# A minibinder against 2-amino-4-hydroxy-6-hydroxymethyldihydropteridine pyrophosphokinase

An aromatic phenylalanine ring near the N terminus marked this site on 2-amino-4-hydroxy-6-hydroxymethyldihydropteridine pyrophosphokinase, an enzyme of folate synthesis. The binder was a helical protein of 86 residues. All structures and effects described here came from computational prediction, not experiment.

Target sequence: MAFVSIYFSLGSNLGNREKNIEEALRRMDEAFEGHYTALSRLIETKPMGFSGGKFLNAVALYRTFRPDTSAEEAATEVLRKIKAIERSMGRTDPPEYDGSGNRIYHSRIIDIDILFYGTDRIDIPDLTIPHKDIENRPFVMIPLLEVAKPSLKTAFPEYFSSK

Starting binder: MKTVEEIFKEIAEYAKKNKISLEELREIFKKNGLGQFFVQVVPLYDPEYGKKFSEAEKKDLDEDIKDLGKNEKRVKELEKLLKKLQ

In silico complex, binder last:
């Protein structure tokens, strides 16, 4: 029986943002068969690149069963679970594009991203771990620093060397 | 008063003595809302599993126990779980 530590970023900028994050965590507790091991404070940030309500953001750490499969297969299953949670909370699946081909971003009841899957590095068409641009996103990096455990800091010094 | 470490050790010892499997013990932790702490019991139940943890992962588990020991409500929940088993 093996365990894996999974770090997630959660964000909400629509409706009751705090309640949305709480409900997502409840569903994640069920999907990952246990309560989160650590949860950052919620931080409020302004939306980047569009006019909309302010985000609440947090990082959660789950420690759960690691299946006896490849890291890519295991992390893809995690991705499937969080996408199902997002859909069940009202997120639409199809992307939208403007007349110039740019992705139209919308206010979201909930966004859940995988930041790290154990100490694995994964780069496949639908999944990049560590998640891209973590170090350039304060709304991820600040709450991540509150919950990051020694194993993460040892495996990924590029994110944690400056304190 | 029992430390968190002593409670986990007693849970593991009781489960082994009474032939409660790790999978059964996991379900018991989960049903009692303590699933996130099951990882602490595993190396006590199966020492060969404990050898698979890196030094950094062992530090993770030690930090988790230290933090848990500061949470009186969670410690009492673990004590209740131990009493239910016994």
């Amino acid at each position: 029986m093996a365990f894996v530590s999974i770090y997630f970023s959660l964000g909400s900028n629509l409706g009751n943002r705090e309640k949305n994050i709480e409900e997502a965590l409840r569903r994640m507790d069920e999907a990952f068969e246990g309560h989160y091991t650590a949860l950052s404070r919620l931080i409020e940030t302004k939306p980047m690149g569009f006019s909309g309500g302010k985000f609440l953001n947090a990082v959660a750490l789950y420690r759960t069963f690691r299946p006896d499969t490849s890291a890519e297969e295991a992390a893809t299953e995690v991705l499937r679970k969080i996408k199902a949670i997002e859909r069940s909370m009202g997120r639409t699946d199809p992307p939208e594009y403007d007349g110039s081909g740019n992705r139209i971003y919308h206010s979201r009841i909930i966004d859940i991203d995988i930041l790290f899957y154990g100490t694995d590095r994964i780069d496949i068409p639908d999944l990049t771990i560590p998640h891209k641009d973590i170090e350039n996103r304060p709304f991820v990096m600040i709450p991540l620093l509150e919950v990051a455990k020694p194993s993460l800091k040892t495996a990924f010094p590029e994110y944690f060397s400056s304190k | 008063m029992k430390t968190v470490e002593e409670i986990f050790k007693e849970i593991a010892e009781y489960a082994k003595k009474n032939k409660i499997s790790l999978e059964e013990l996991r379900e018991i932790f989960k049903k009692n809302g303590l699933g996130q702490f099951f990882v602490q019991v595993v190396p006590l139940y199966d020492p060969e599993y404990g050898k698979k943890f890196s030094e950094a992962e062992k530090k993770d588990l030690d930090e988790d126990i230290k933090d848990l020991g500061k949470n009186e409500k969670r410690v009492k929940e673990l004590e209740k779980l131990l009493k239910k088993l016994q």

Initially, binder helices 3 and 4 covered target Phe3, helix 2 paired with target Glu33, and helix 5 lay along target Arg63 and Lys149 to Ser151. Each variant made two replacements in the best design so far and was compared with it.

## The charged patches and the N terminus

Variant 1 put glycine in place of Asp64, which formed salt bridges with target Arg63 and Lys149, and methionine in place of Arg74, which grazed target His35. Predicted affinity was much lower, and no reliable pose emerged. Glycine removes the charge and tends to loosen helices, either of which could have contributed.

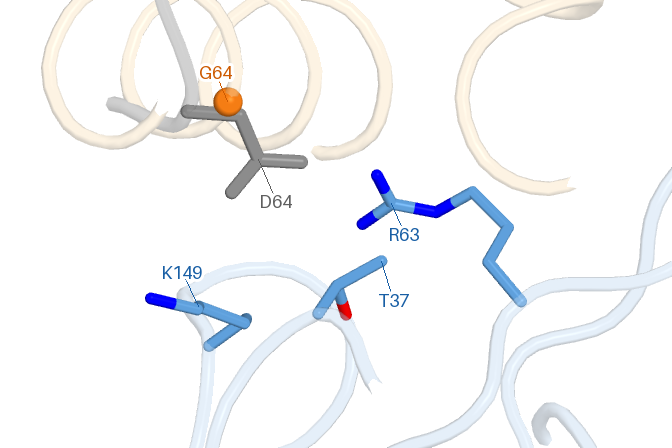
Glycine in place of Asp64 near target Arg63 and Lys149, with the old side chain gray, the new one orange and target residues blue. In every panel, a dashed line is a polar contact in that particular model; the discussion ignores those that don't recur across predictions.

Variant 2 had tyrosine in place of Lys30, a salt-bridge partner of target Glu33, and leucine in place of Gln36, which rested against target His35. The modelled interaction got weaker. Leu36 met target His35 and Thr37, but Tyr30 only brushed target Asp29 and Gly34, so the lost charge pair was a plausible cost.

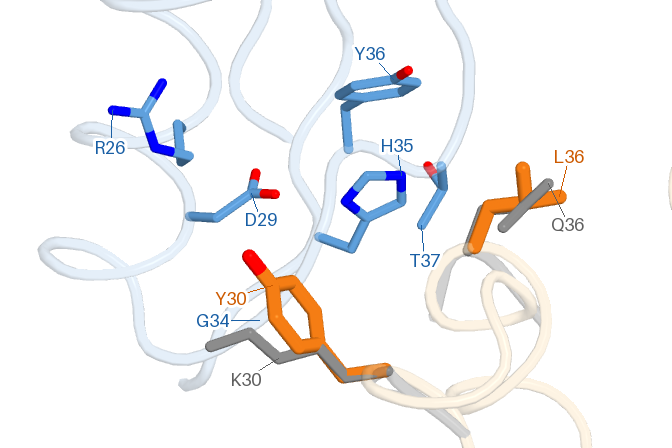
Leucine in place of Gln36 and tyrosine in place of Lys30 near target Asp29, Gly34, His35 and Thr37, with the old binder laid onto the new pose.

In variant 3, asparagine stood in place of Asp60, which touched target Lys149 and hydrogen-bonded to target Ser151's backbone and side chain, and phenylalanine in place of Arg74, beside target His35. It came out far behind in the prediction, with no dependable pose. Asparagine keeps aspartate's shape, so charge may have mattered.

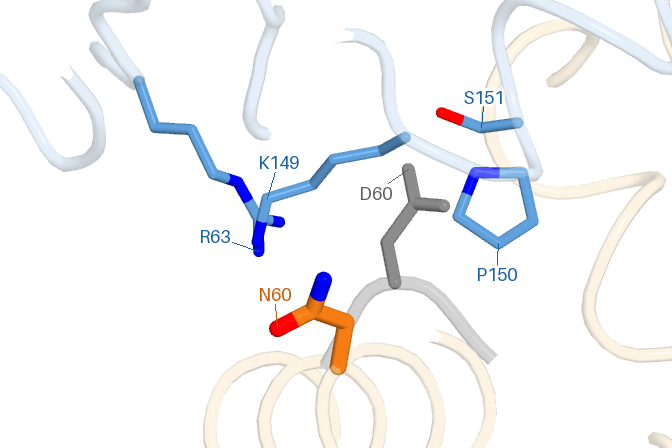
Asparagine in place of Asp60 near target Arg63, Lys149 and Ser151.

Variant 4 carried histidine in place of Gly35, a loop residue without steady contacts, and tryptophan in place of Tyr49, which lay against target Met1 to Phe3 and hydrogen-bonded to the backbone there. The pair was predicted to impair binding. His35 skimmed target Glu33 and Phe65, while Trp49 held no lasting contact, perhaps because it was bulkier and lacked the hydroxyl.

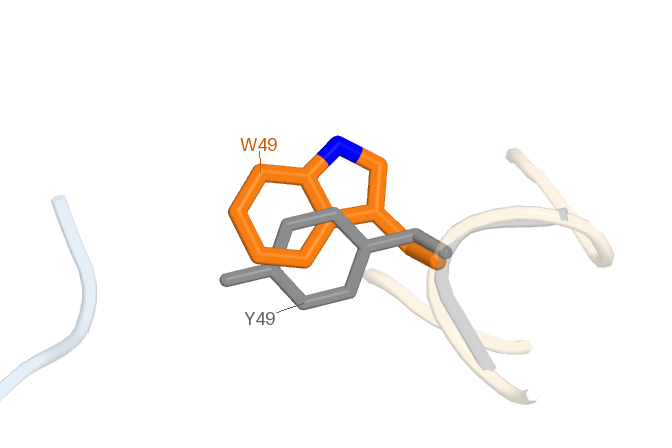
Tryptophan in place of Tyr49, with the old binder laid onto the new pose and no target residue close enough to draw.

Variant 5 used serine in place of Asp60, the partner of target Ser151, and tyrosine in place of Arg74, near target His35. Predicted affinity was lower. Ser60 hydrogen-bonded to target Arg63 instead, and Tyr74 made no steady contact. Losing the Ser151 bonds probably loosened helix 5.

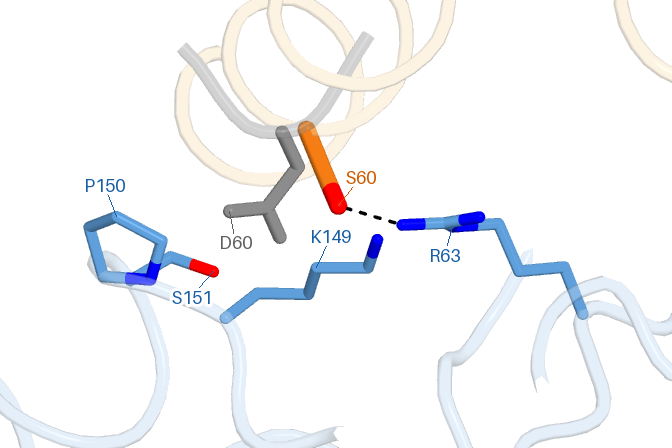
Serine in place of Asp60 near target Arg63, Lys149 and Ser151.

## Helix 3 and its surroundings

Variant 6 introduced lysine in place of Gln36, against target His35, and leucine in place of Asp64, which bridged target Arg63 and Lys149. This was predicted to destabilize the complex greatly, and the pose was uncertain. Adding a positive charge while removing a negative one likely suited this basic patch poorly.

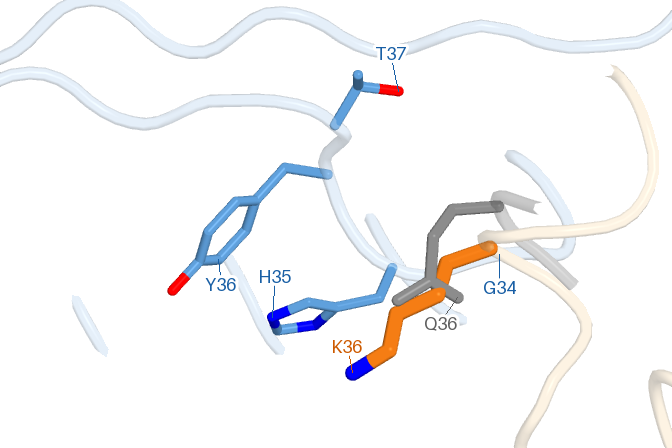
Lysine in place of Gln36 near target His35 and Thr37, with the variant laid onto the earlier design's pose.

Variant 7 put serine in place of Gln36, again at target His35, and lysine in place of Tyr45, which had no steady contact. The modelled interaction got stronger, and both replacements were kept. Ser36 hydrogen-bonded to the backbone of target His35, and binder Gly35 to that of target Glu33; Lys45 stayed clear. A smaller residue 36 may have let the backbones approach.

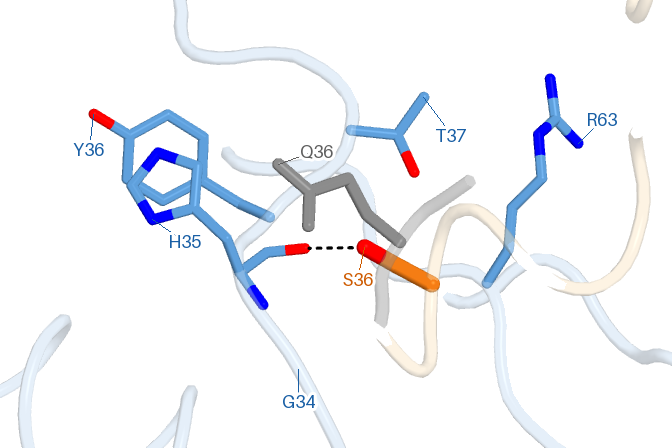
Serine in place of Gln36 near target Gly34, His35 and Thr37.

Variant 8 had histidine in place of Phe37 and alanine in place of Pro43, neither previously in steady contact. It came out ahead in the prediction and became the best design so far. His37 settled against target Thr37 and Ala43 against target Phe3, while binder Ser36 switched its hydrogen bonds to the backbones of target Glu33 and Arg63. Removing proline may have made helix 3 more regular.

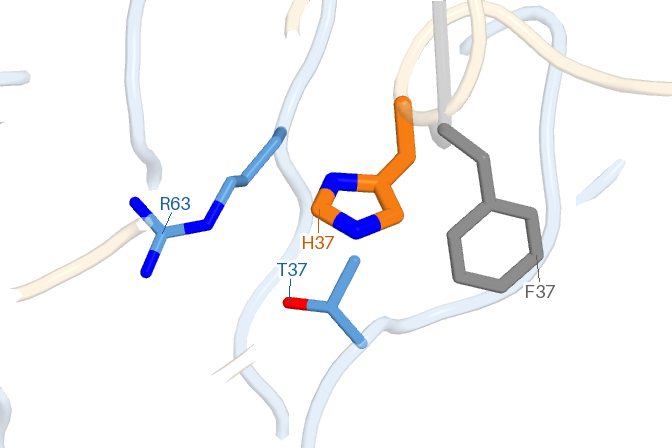
Histidine in place of Phe37 near target Thr37 and Arg63.

Variant 9 placed glutamate in place of both Gln40, which leaned on target Phe3 and Arg63, and Asp67, a salt-bridge partner of target Lys149. Predicted affinity was far lower. Glu40 gained a salt bridge to target Arg63, but Glu67 lost its own and binder Ser36 lost two backbone bonds, which apparently outweighed the gain.

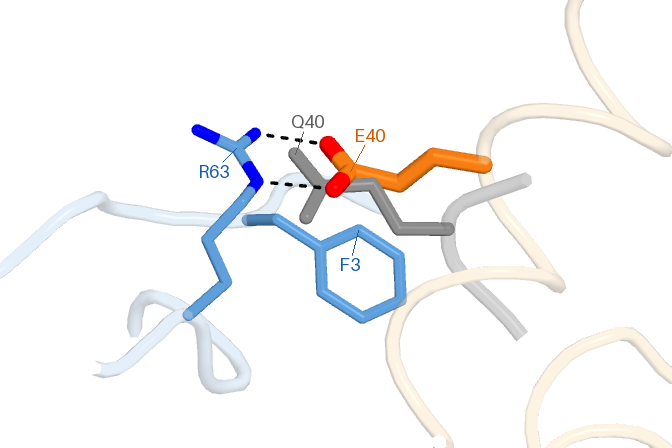
Glutamate in place of Gln40 near target Phe3 and Arg63.

In variant 10, tyrosine went in place of both His37, against target Thr37, and Phe53, against target Phe3. The modelled interaction got much weaker. Tyr53 hydrogen-bonded to the Phe3 backbone, but Tyr37 only grazed target His35 to Thr37, and binder Ser36 lost its backbone-to-backbone bond with target Glu33. The larger ring at 37 may have fitted poorly.

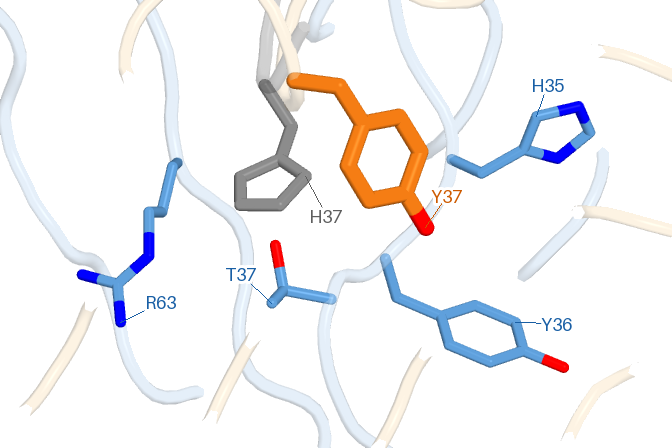
Tyrosine in place of His37 near target His35, Tyr36 and Thr37.

Variant 11 carried leucine in place of Val41, which had no steady contact, and glutamine in place of Arg74, by then resting on target His35. The pair was predicted to improve binding and was carried forward. Neither new residue held onto the target, although binder Leu61 took over from Gln40 against target Arg63. The contacts did not clearly explain the gain.

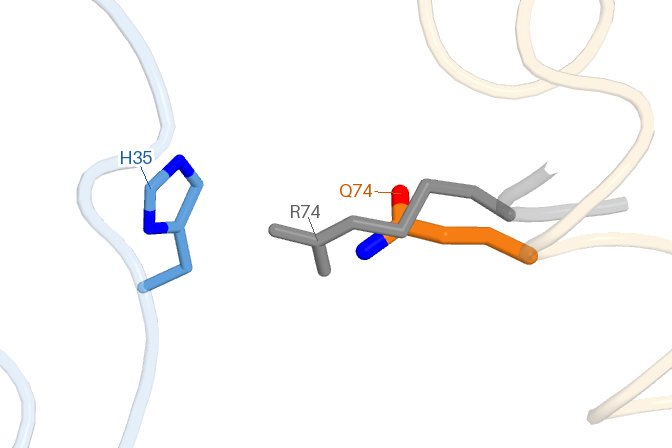
Glutamine in place of Arg74 near target His35.

## Helix 5 and the contacts opposite it

Variant 12 had methionine in place of Glu57 and glutamate in place of Asp67, which lightly touched target Ser151 and Lys149, respectively. It fell far behind in the prediction. Glu67 formed a salt bridge with target Lys149, and Met57 brushed target Phe3, Ser5 and Arg63. However, binder Ser36 lost its bonds to target Glu33, suggesting that helix 3 had shifted.

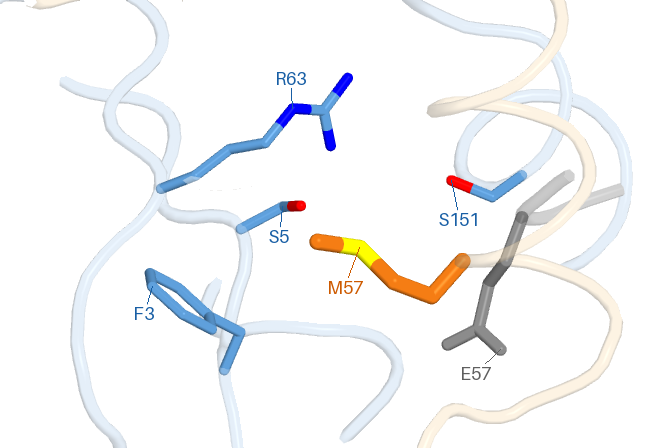
Methionine in place of Glu57 near target Phe3, Ser5, Arg63 and Ser151.

Variant 13 put asparagine in place of both Ser36, which bonded to the backbones of target Glu33 and Arg63 and touched target Phe65, and Ala56, against target Ser151. This was predicted to impair binding severely. Asn56 still met Ser151, but Asn36 kept only a bond to the Glu33 backbone, probably being too large for serine's niche.

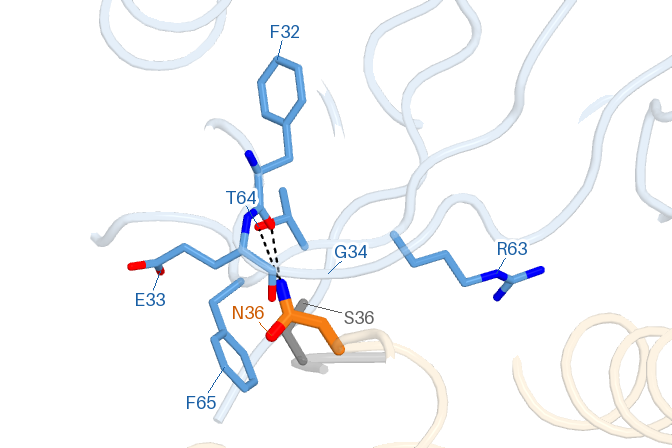
Asparagine in place of Ser36 near target Glu33, Arg63 and Phe65.

Variant 14 used leucine in place of both Tyr49, which covered target Met1 and Phe3, and Glu63, which paired with target Lys149 and touched target Pro150. Predicted affinity was much lower, with no trustworthy pose. Leucine could supply neither tyrosine's hydrogen bond nor glutamate's charge, and either loss might have mattered.

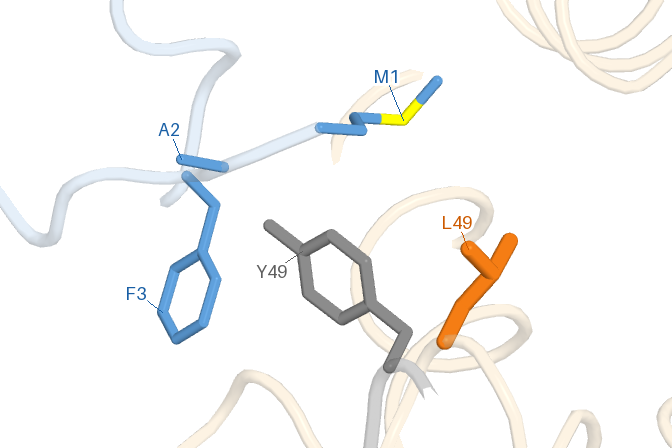
Leucine in place of Tyr49 near target Met1, Ala2 and Phe3.

Variant 15 introduced tyrosine in place of Glu57, at the edge of target Ser151, and asparagine in place of Asp64, salt-bridged to target Arg63. The modelled interaction got far weaker. Tyr57 skimmed target Phe3, and Asn64 still hydrogen-bonded to Arg63, but a neutral amide was probably a poor substitute for the charge.

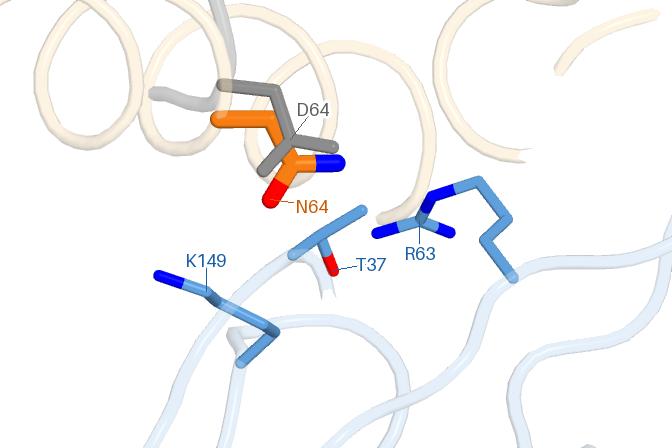
Asparagine in place of Asp64 near target Thr37, Arg63 and Lys149.

Variant 16 had tyrosine in place of Phe53, now just grazing target Phe3, and histidine in place of Asp60, which linked target Arg63, Lys149 and Ser151. The pair was predicted to destabilize the complex greatly, and no clear pose resulted. A bulky, largely neutral ring was unlikely to reproduce aspartate's network.

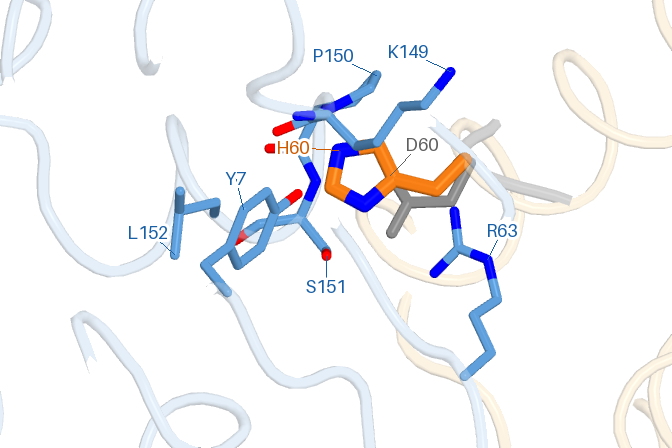
Histidine in place of Asp60 near target Arg63, Lys149 and Ser151, with the variant laid onto the earlier design's pose.

Variant 17 carried arginine in place of Glu5, which had no steady contact, and asparagine in place of Ser36, nestled among target Glu33, Arg63 and Phe65. It came out far behind in the prediction. Arg5 made no lasting contact, and Asn36 touched only Phe65, again suggesting that the backbone bonds needed a small side chain.

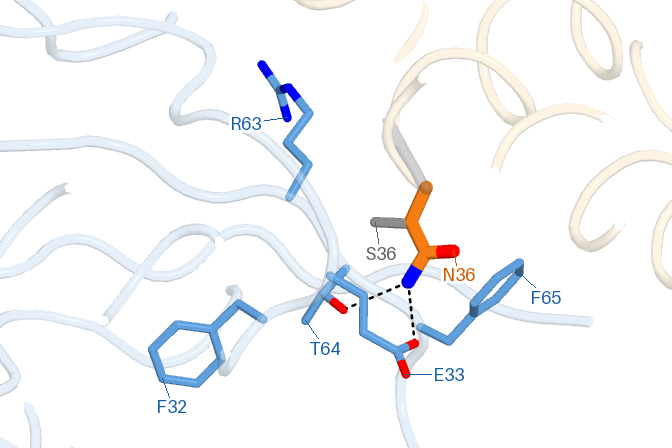
Asparagine in place of Ser36 near target Glu33, Arg63 and Phe65.

## The interface as a whole

Variant 11 was the best overall, with a confidently modelled interface and much higher predicted affinity than the start. It combined Ser36, His37, Leu41, Ala43, Lys45 and Gln74.

Final binder: MKTVEEIFKEIAEYAKKNKISLEELREIFKKNGLGSHFVQLVALKDPEYGKKFSEAEKKDLDEDIKDLGKNEKQVKELEKLLKKLQ

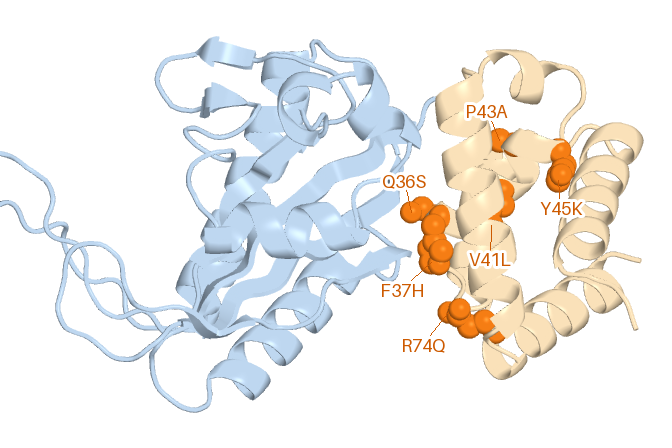
The final complex, with the target pale blue, the binder pale orange and side chains differing from the start as orange spheres.

Because replacements came in pairs, individual preferences remained inferences. Around target Met1, Phe3 and Phe65, the predictions favored nonpolar cover from binder Leu22, Val39 and Ala43, with Tyr49 adding a ring and a hydrogen bond. In helix 3 they favored a small serine at 36, bonding to the target backbone, and histidine at 37 against target Thr37. They also favored acids facing the basic residues: binder Asp60 and Asp64 at target Arg63, with Asp60 also holding target Ser151, and binder Glu63 at target Lys149. Conversely, binder Arg26 paired with target Glu33.

The predictions argued against neutralizing those acids, enlarging residues 36 or 37, or exchanging Tyr49 for tryptophan or leucine. They also disfavored variants that gained a salt bridge while loosening Ser36's hold on the target backbone.